Interviewer: A phenylalanine sits on a strand at the heart of this site, with hydrophobic binder side chains gathered around it. The target is a FAS1-like dehydratase domain-containing protein from Priestia, possibly just one domain of it, and the binder is a nanobody.

The target sequence is: MIDGKFSILITKQDVQEYANSVNEKEGIYFSEEDAKQHGFASIPLPPSMPFLFLKPKEVLFHGVVHRTQSFDYNQPLYIDTNYMCEYTFKEVKRRHGYIFYEQKLTIFSEKGNQVATCSSTLIKGERE

The starting nanobody is: EVQLVESGGGLVQAGGSLRLFCAASGFKYPPIQIAWLRQAPGKRREWVADILLDGKAHYADSVKDRFTISRDNAKNTVSLQMNSLKPEDTAIYFCARPLYAITPIEGIPDGLYDYWGQGTQVTVSS

Predicted complex (target, then binder):
Amino acid sequence: MIDGKFSILITKQDVQEYANSVNEKEGIYFSEEDAKQHGFASIPLPPSMPFLFLKPKEVLFHGVVHRTQSFDYNQPLYIDTNYMCEYTFKEVKRRHGYIFYEQKLTIFSEKGNQVATCSSTLIKGERE
Amino acid sequence: EVQLVESGGGLVQAGGSLRLFCAASGFKYPPIQIAWLRQAPGKRREWVADILLDGKAHYADSVKDRFTISRDNAKNTVSLQMNSLKPEDTAIYFCARPLYAITPIEGIPDGLYDYWGQGTQVTVSS
């Protein structure tokens, strides 16, 4: 079941702010010329950045903890490019007083080709 | 402290007009994008319109040609002019800011917006 569908556009400034926050120094994230010299079409997004397209703060679901994160790319994501995203969020099981959720973001190009899939497992205590 | 505050809601007859305002305060820079969303009784929240810092606007099909979103960057406000109001426009209207430039198409995951106003009620009587 799809819980959300939206388009998103990430700017060069967005990538630079993310890269700086995680001490990423690769020139491909700061210069289009460097990115092209390394075989990219333009400045790519750092691979973990799509997990931030949705604000996964514990305040969203009070007491929720990220357990795992994973991603699978068919090609890089690029700045200044519109992508179509499909979002799902579901309860997958309850075990030992915890509720386990799966959140999944599937990212498509404007032409409809699947570019990436980003998944997280979240847990929350059953008492709220 | 960062805040979004809605105003301008009220009771209006069908066919009438209202203008909603969203005042942004405490942001270091003007928000790149502000959206209006609404939630009718017993329904999920829906996206209504958004506006970018450069003035580009987008509208849900259900309000296209009846609603106009605009912004005044000097006053840090966004407004929603609502014309030809129908009873089905009755809802609590919220302004919100996404973390990145986004346009909802179907459904609204709560995590897309990191700041929300507290809402203003619009009631359209027949």

How do they meet?

Designer: The structures and binding effects are all computed, not measured, and may be mistaken. Numbering is sequential along each chain, with no antibody scheme. The binder's CDR3 loop runs alongside that strand, making backbone hydrogen bonds to target Lys5, Ser7 and Leu9. Binder Ile105 and Leu112 rest against the phenylalanine, Phe6, while binder Tyr100 occupies a largely hydrophobic patch nearby. Each candidate is built on and compared with the reference, the best design so far.

Interviewer: How would you characterise binding after G107S?

Designer: Severely impaired, the prediction says. Binder Gly107 only grazes target Asp3, Gly4 and Lys5, yet serine leaves no reliable bound arrangement. The loop may need glycine's small size or backbone freedom here.

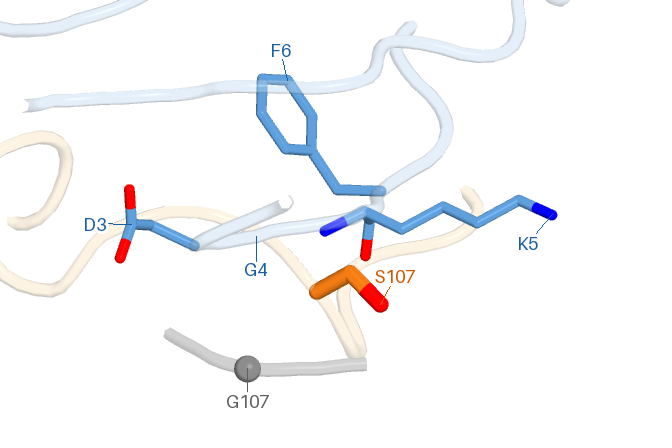
G107S overlaid on the earlier pose, with the old residue in gray, the new in orange, and target Asp3, Gly4, Lys5 and Phe6 in blue. Dashes in these pictures mark polar contacts in a single prediction; only those that persist from model to model count as bonds in the text.

Interviewer: Does binding rise with I105F?

Designer: No, predicted binding falls sharply. Binder Ile105 hydrogen-bonds to the backbone of target Lys5 and nestles against Lys5, Phe6 and Met84. With phenylalanine the binder cannot be placed confidently, perhaps because the ring crowds the paired backbones.

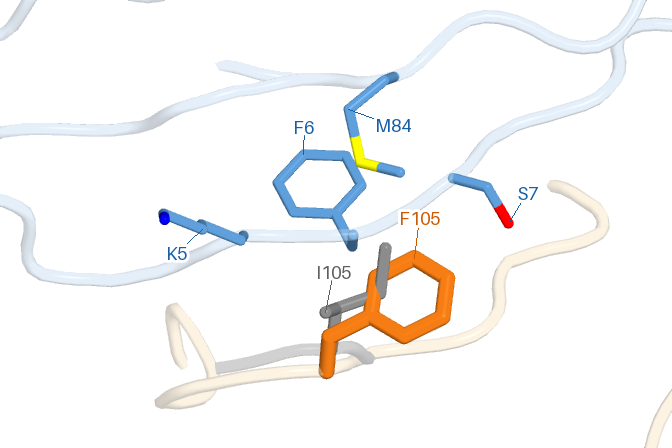
I105F beside target Lys5, Phe6, Ser7 and Met84.

Interviewer: Could I102L cost the binder some grip?

Designer: No, the modelled grip tightens, and this becomes the reference. Both side chains lie against target Ile8, so that contact alone doesn't explain the gain. Leucine branches farther from the backbone and may fit more comfortably.

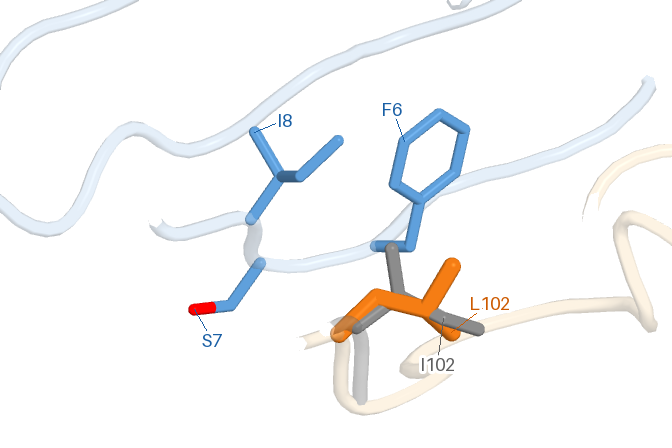
I102L beside target Phe6, Ser7 and Ile8.

Interviewer: What is the outcome of I108V?

Designer: Greatly impaired binding is predicted. Binder Ile108 has no lasting contact with the target, yet trimming it to valine leaves the complex uncertain. The contacts offer no explanation.

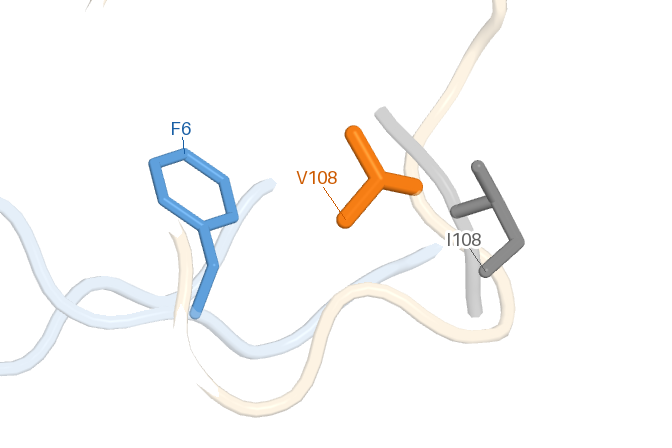
I108V with target Phe6.

Interviewer: Does binding go up after A101L/P104A?

Designer: No, it is expected to drop steeply. Binder Ala101 makes a backbone hydrogen bond with target Leu9, and binder Pro104 brushes target Lys5 and Phe6. The candidate has no dependable pose. Losing proline's rigidity could matter, but either substitution might be responsible.

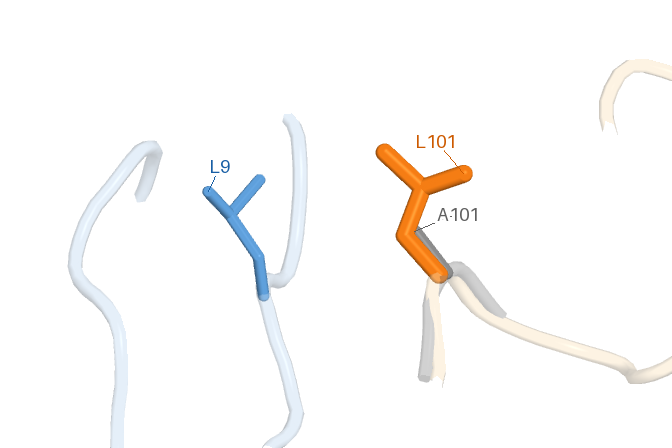
A101L beside target Leu9.

Interviewer: Might A101Y loosen the hold?

Designer: Yes, the predicted hold loosens greatly. With no convincing complex, the backbone bond to target Leu9 is no longer assured. A large aromatic ring may be too much to accommodate beside the strand.

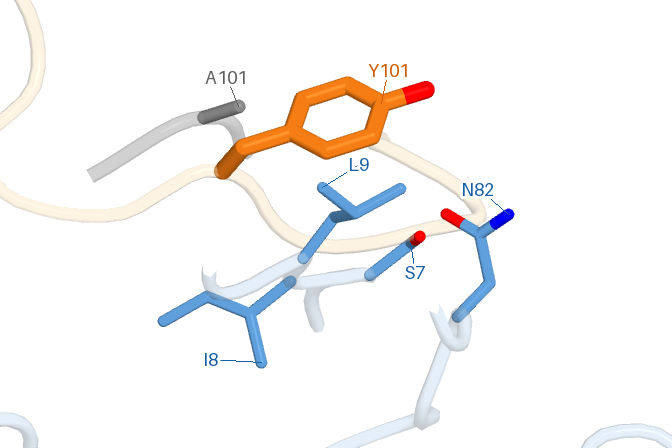
A101Y overlaid on the earlier pose, with target Ser7, Ile8, Leu9 and Asn82.

Interviewer: Describe binding after L99F.

Designer: Heavily impaired, as computed. Binder Leu99 makes no persistent target contact, and phenylalanine leaves the binder's placement unclear. An effect on the loop's own shape is possible, though the contacts don't establish one.

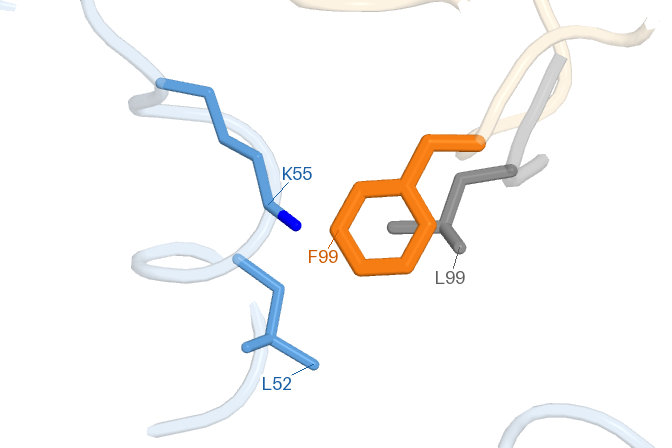
L99F overlaid on the earlier pose, with target Leu52 and Lys55.

Interviewer: Does Y100K raise binding?

Designer: No, predicted binding plunges. Binder Tyr100 fits against target Ile8, Ile10, Asp14, Met49, Leu52 and Phe53, whereas lysine yields no trustworthy pose. Although Asp14 offers an opposite charge, the patch is mostly nonpolar and probably suits a broad ring better than a charged chain.

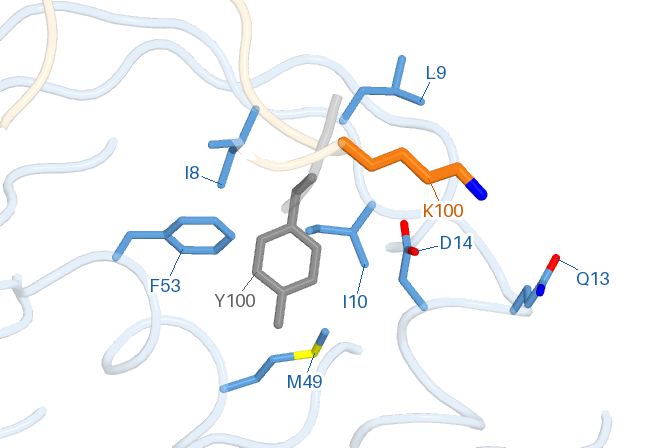
Y100K among target Ile8, Ile10, Gln13, Asp14, Met49 and Phe53.

Interviewer: Could A101V/G111Q weaken the grip?

Designer: Yes, the modelled grip is far weaker. In the reference, binder Ala101 pairs with the backbone of target Leu9, while binder Gly111 skims target Lys55 and Pro56. No clear complex emerges with both replaced, and their effects cannot be separated.

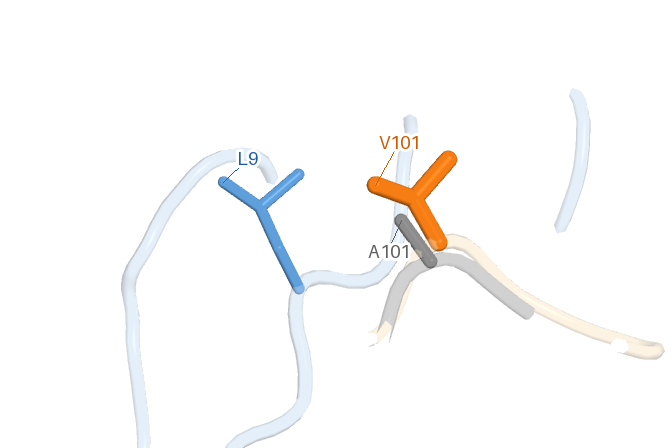
A101V beside target Leu9.

Interviewer: How does binding fare with I105Y?

Designer: It is predicted to be badly impaired. Isoleucine's fit against target Lys5, Phe6 and Met84 gives way to an unresolved pose. Tyrosine and phenylalanine fare alike, suggesting that this spot prefers a compact aliphatic side chain to a ring.

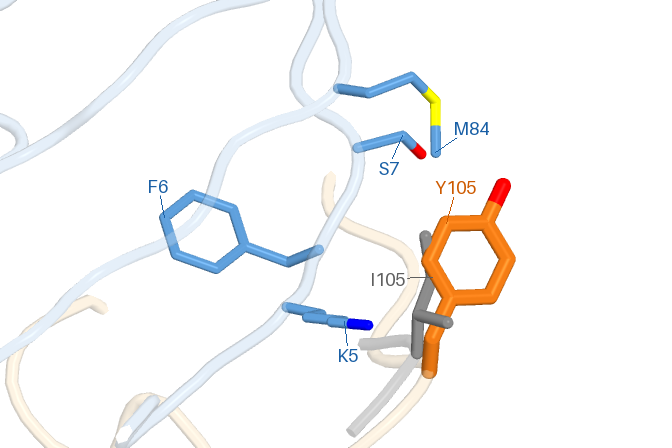
I105Y beside target Lys5, Phe6, Ser7 and Met84.

Interviewer: Does binding increase with Y100E/L112P?

Designer: No, computed binding falls a long way, with no credible pose. Glutamate replaces the ring in the hydrophobic patch, bringing a like charge near target Asp14. Proline restricts the backbone and removes a leucine that touches target Phe6, Phe53 and Lys55. Either could be damaging.

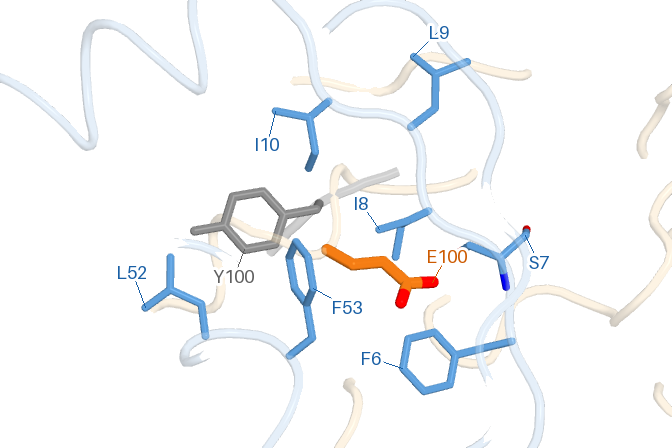
Y100E with target Phe6, Ile8, Ile10, Leu52 and Phe53.

Interviewer: Could the binder lose grip through L102V/P104M?

Designer: Yes, a great deal, according to the prediction. Binder Leu102 leans on target Ile8 and binder Pro104 lightly meets target Lys5 and Phe6, but the candidate's contacts are undetermined. Valine's shorter reach or the loss of proline's stiffness might contribute.

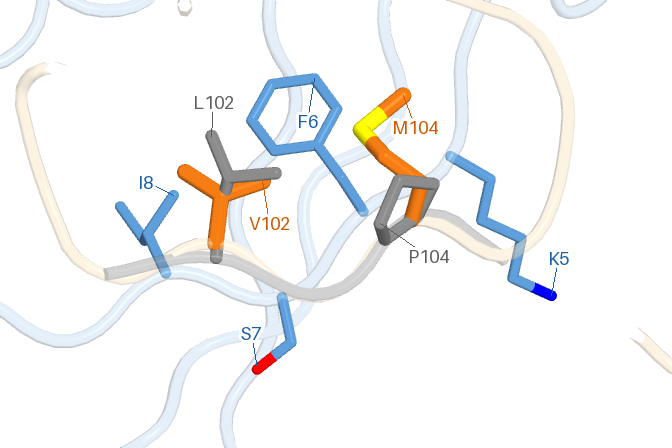
L102V/P104M along target Lys5, Phe6, Ser7 and Ile8.

Interviewer: Characterise the effect of L99Q.

Designer: Much poorer predicted binding. There is no steady target contact to lose, yet the pose again becomes unreliable. Since both an aromatic and a polar replacement fare badly, binder Leu99 may help support CDR3.

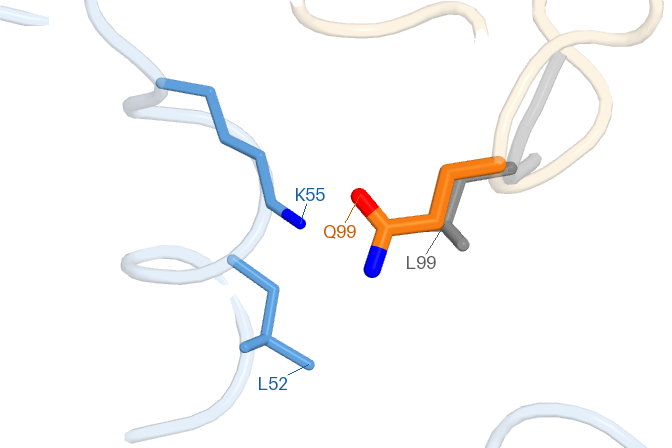
L99Q overlaid on the earlier pose, with target Leu52 and Lys55.

Interviewer: Does binding climb after Y100I/G111A?

Designer: No, it is predicted to fall. Binder Ile100 keeps only target Ile8 and Phe53 from tyrosine's patch, and binder Leu102 loses Ile8. Binder Ala111 now touches target Lys57, and binder Glu106 settles against target Lys5. Poorer filling of the patch plausibly outweighs those additions, though neither substitution is isolated.

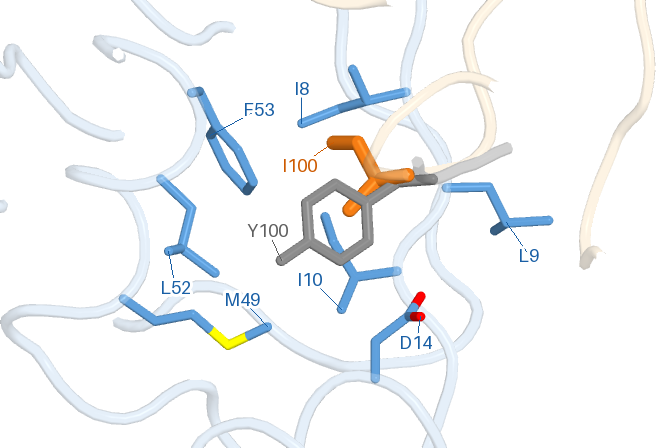
Y100I among target Ile8, Ile10, Asp14, Met49, Leu52 and Phe53.

Interviewer: Might A101I cost some grip?

Designer: No, the predicted grip tightens, and A101I joins I102L in the reference. Isoleucine keeps the backbone bond to target Leu9 and adds packing against it. Binder Leu102 also picks up target Phe6, while binder Tyr100 loses target Met49. Isoleucine's shape may suit Leu9 where tyrosine's does not. The leucine and valine candidates carry other substitutions, so they are not clean comparisons.

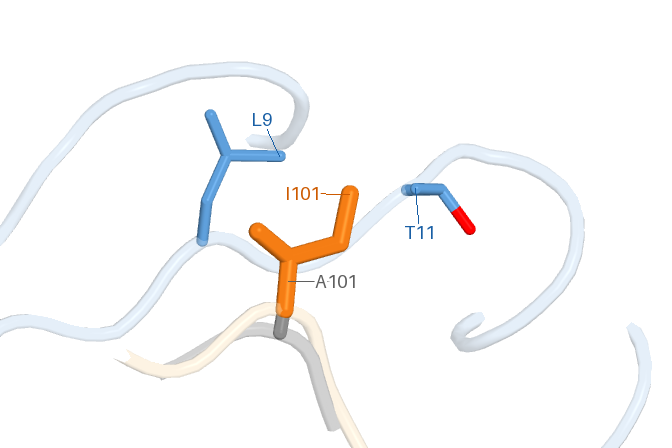
A101I beside target Leu9 and Thr11.

Interviewer: What becomes of binding with I32K/I108V?

Designer: Improved binding is predicted, and both enter the reference. In the binder's CDR1, Ile32 has no stable target contact, but Lys32 forms a salt bridge with target Asp14. Binder Val108, like the isoleucine, lacks a steady partner. Binder Tyr100 regains target Met49, and binder Leu102 releases target Phe6. The charge pair is a likely contributor, given how poorly I108V fares alone. However, the background now includes A101I, and no candidate isolates I32K.

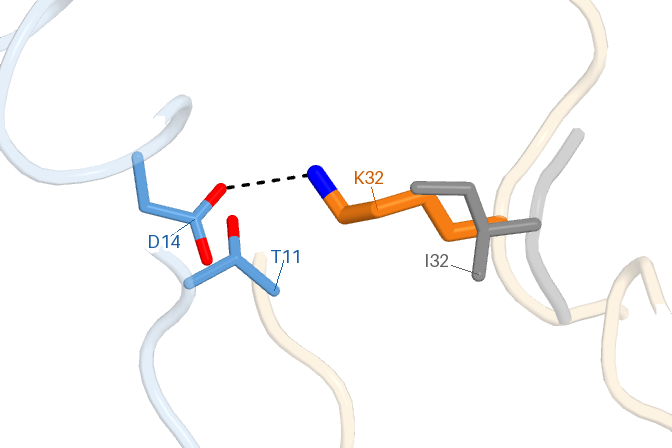
I32K beside target Thr11 and Asp14.

Interviewer: Does binding rise after E106D?

Designer: No, predicted binding stays about flat, and the reference keeps glutamate. The shorter aspartate retains the backbone hydrogen bond with target Lys5 but loses the packing against it, which suggests that this packing adds little.

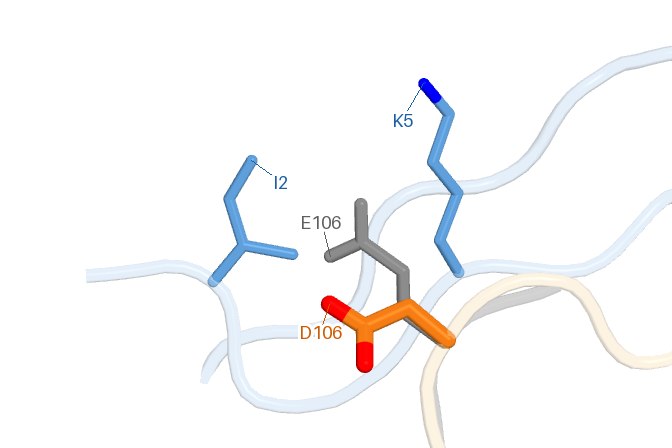
E106D with target Ile2 and Lys5.

Interviewer: Could L102F/T103I loosen the grip?

Designer: Yes, the modelled grip loosens. Binder Phe102 reaches target Phe6 as well as Ile8, and binder Ile103 preserves threonine's backbone bond to target Ser7. These contacts don't account for the decline, and neither substitution can be singled out. Touching more of the target need not mean fitting it better.

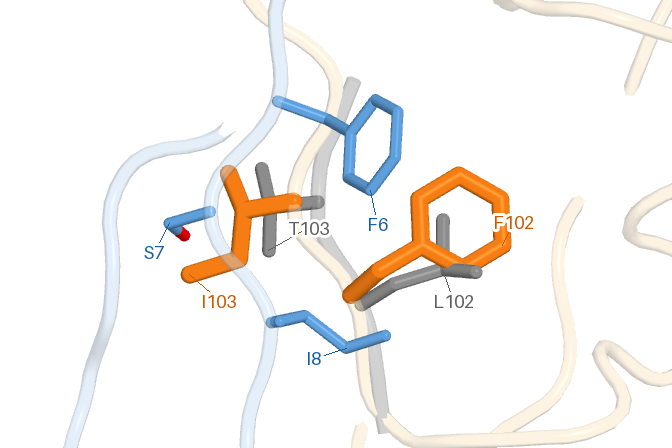
L102F/T103I along target Phe6, Ser7 and Ile8.

Interviewer: Which design comes out best overall?

Designer: The one carrying I32K/A101I/I102L/I108V, which is predicted to bind far better than the starting nanobody.

Its sequence is: EVQLVESGGGLVQAGGSLRLFCAASGFKYPPKQIAWLRQAPGKRREWVADILLDGKAHYADSVKDRFTISRDNAKNTVSLQMNSLKPEDTAIYFCARPLYILTPIEGVPDGLYDYWGQGTQVTVSS

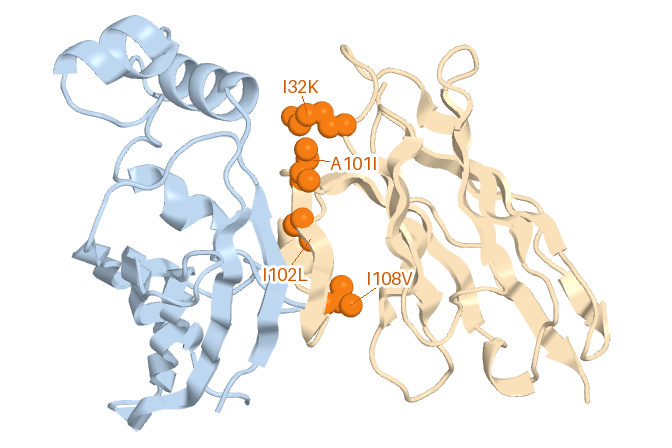
The final complex, with the target in pale blue, the binder in pale orange, and side chains that differ from the start as orange spheres.

Interviewer: So what does this target want from a binder?

Designer: The predictions favor a CDR3 that pairs with the target's strand, using the backbone of binder positions 101, 103, 105 and 106 to bond with target Leu9, Ser7 and Lys5. Around that pairing, they favor hydrophobic side chains of particular shapes. Binder Tyr100 spans the patch around target Ile8 and Phe53, Ile101 covers target Leu9, and Leu102 meets target Ile8. Binder Ile105, Pro109 and Leu112 gather around target Phe6. A lysine at binder position 32 complements target Asp14, though the evidence comes from a paired substitution, and either acidic residue serves at binder position 106.

In the binder, the predictions argue against aromatic rings at 101 or 105 and against charged replacements for Tyr100. They also favor keeping Leu99 and Gly107, and less certainly Pro104 and Gly111. These make little direct contact with the target, but may give the loop the shape that brings its other residues into place.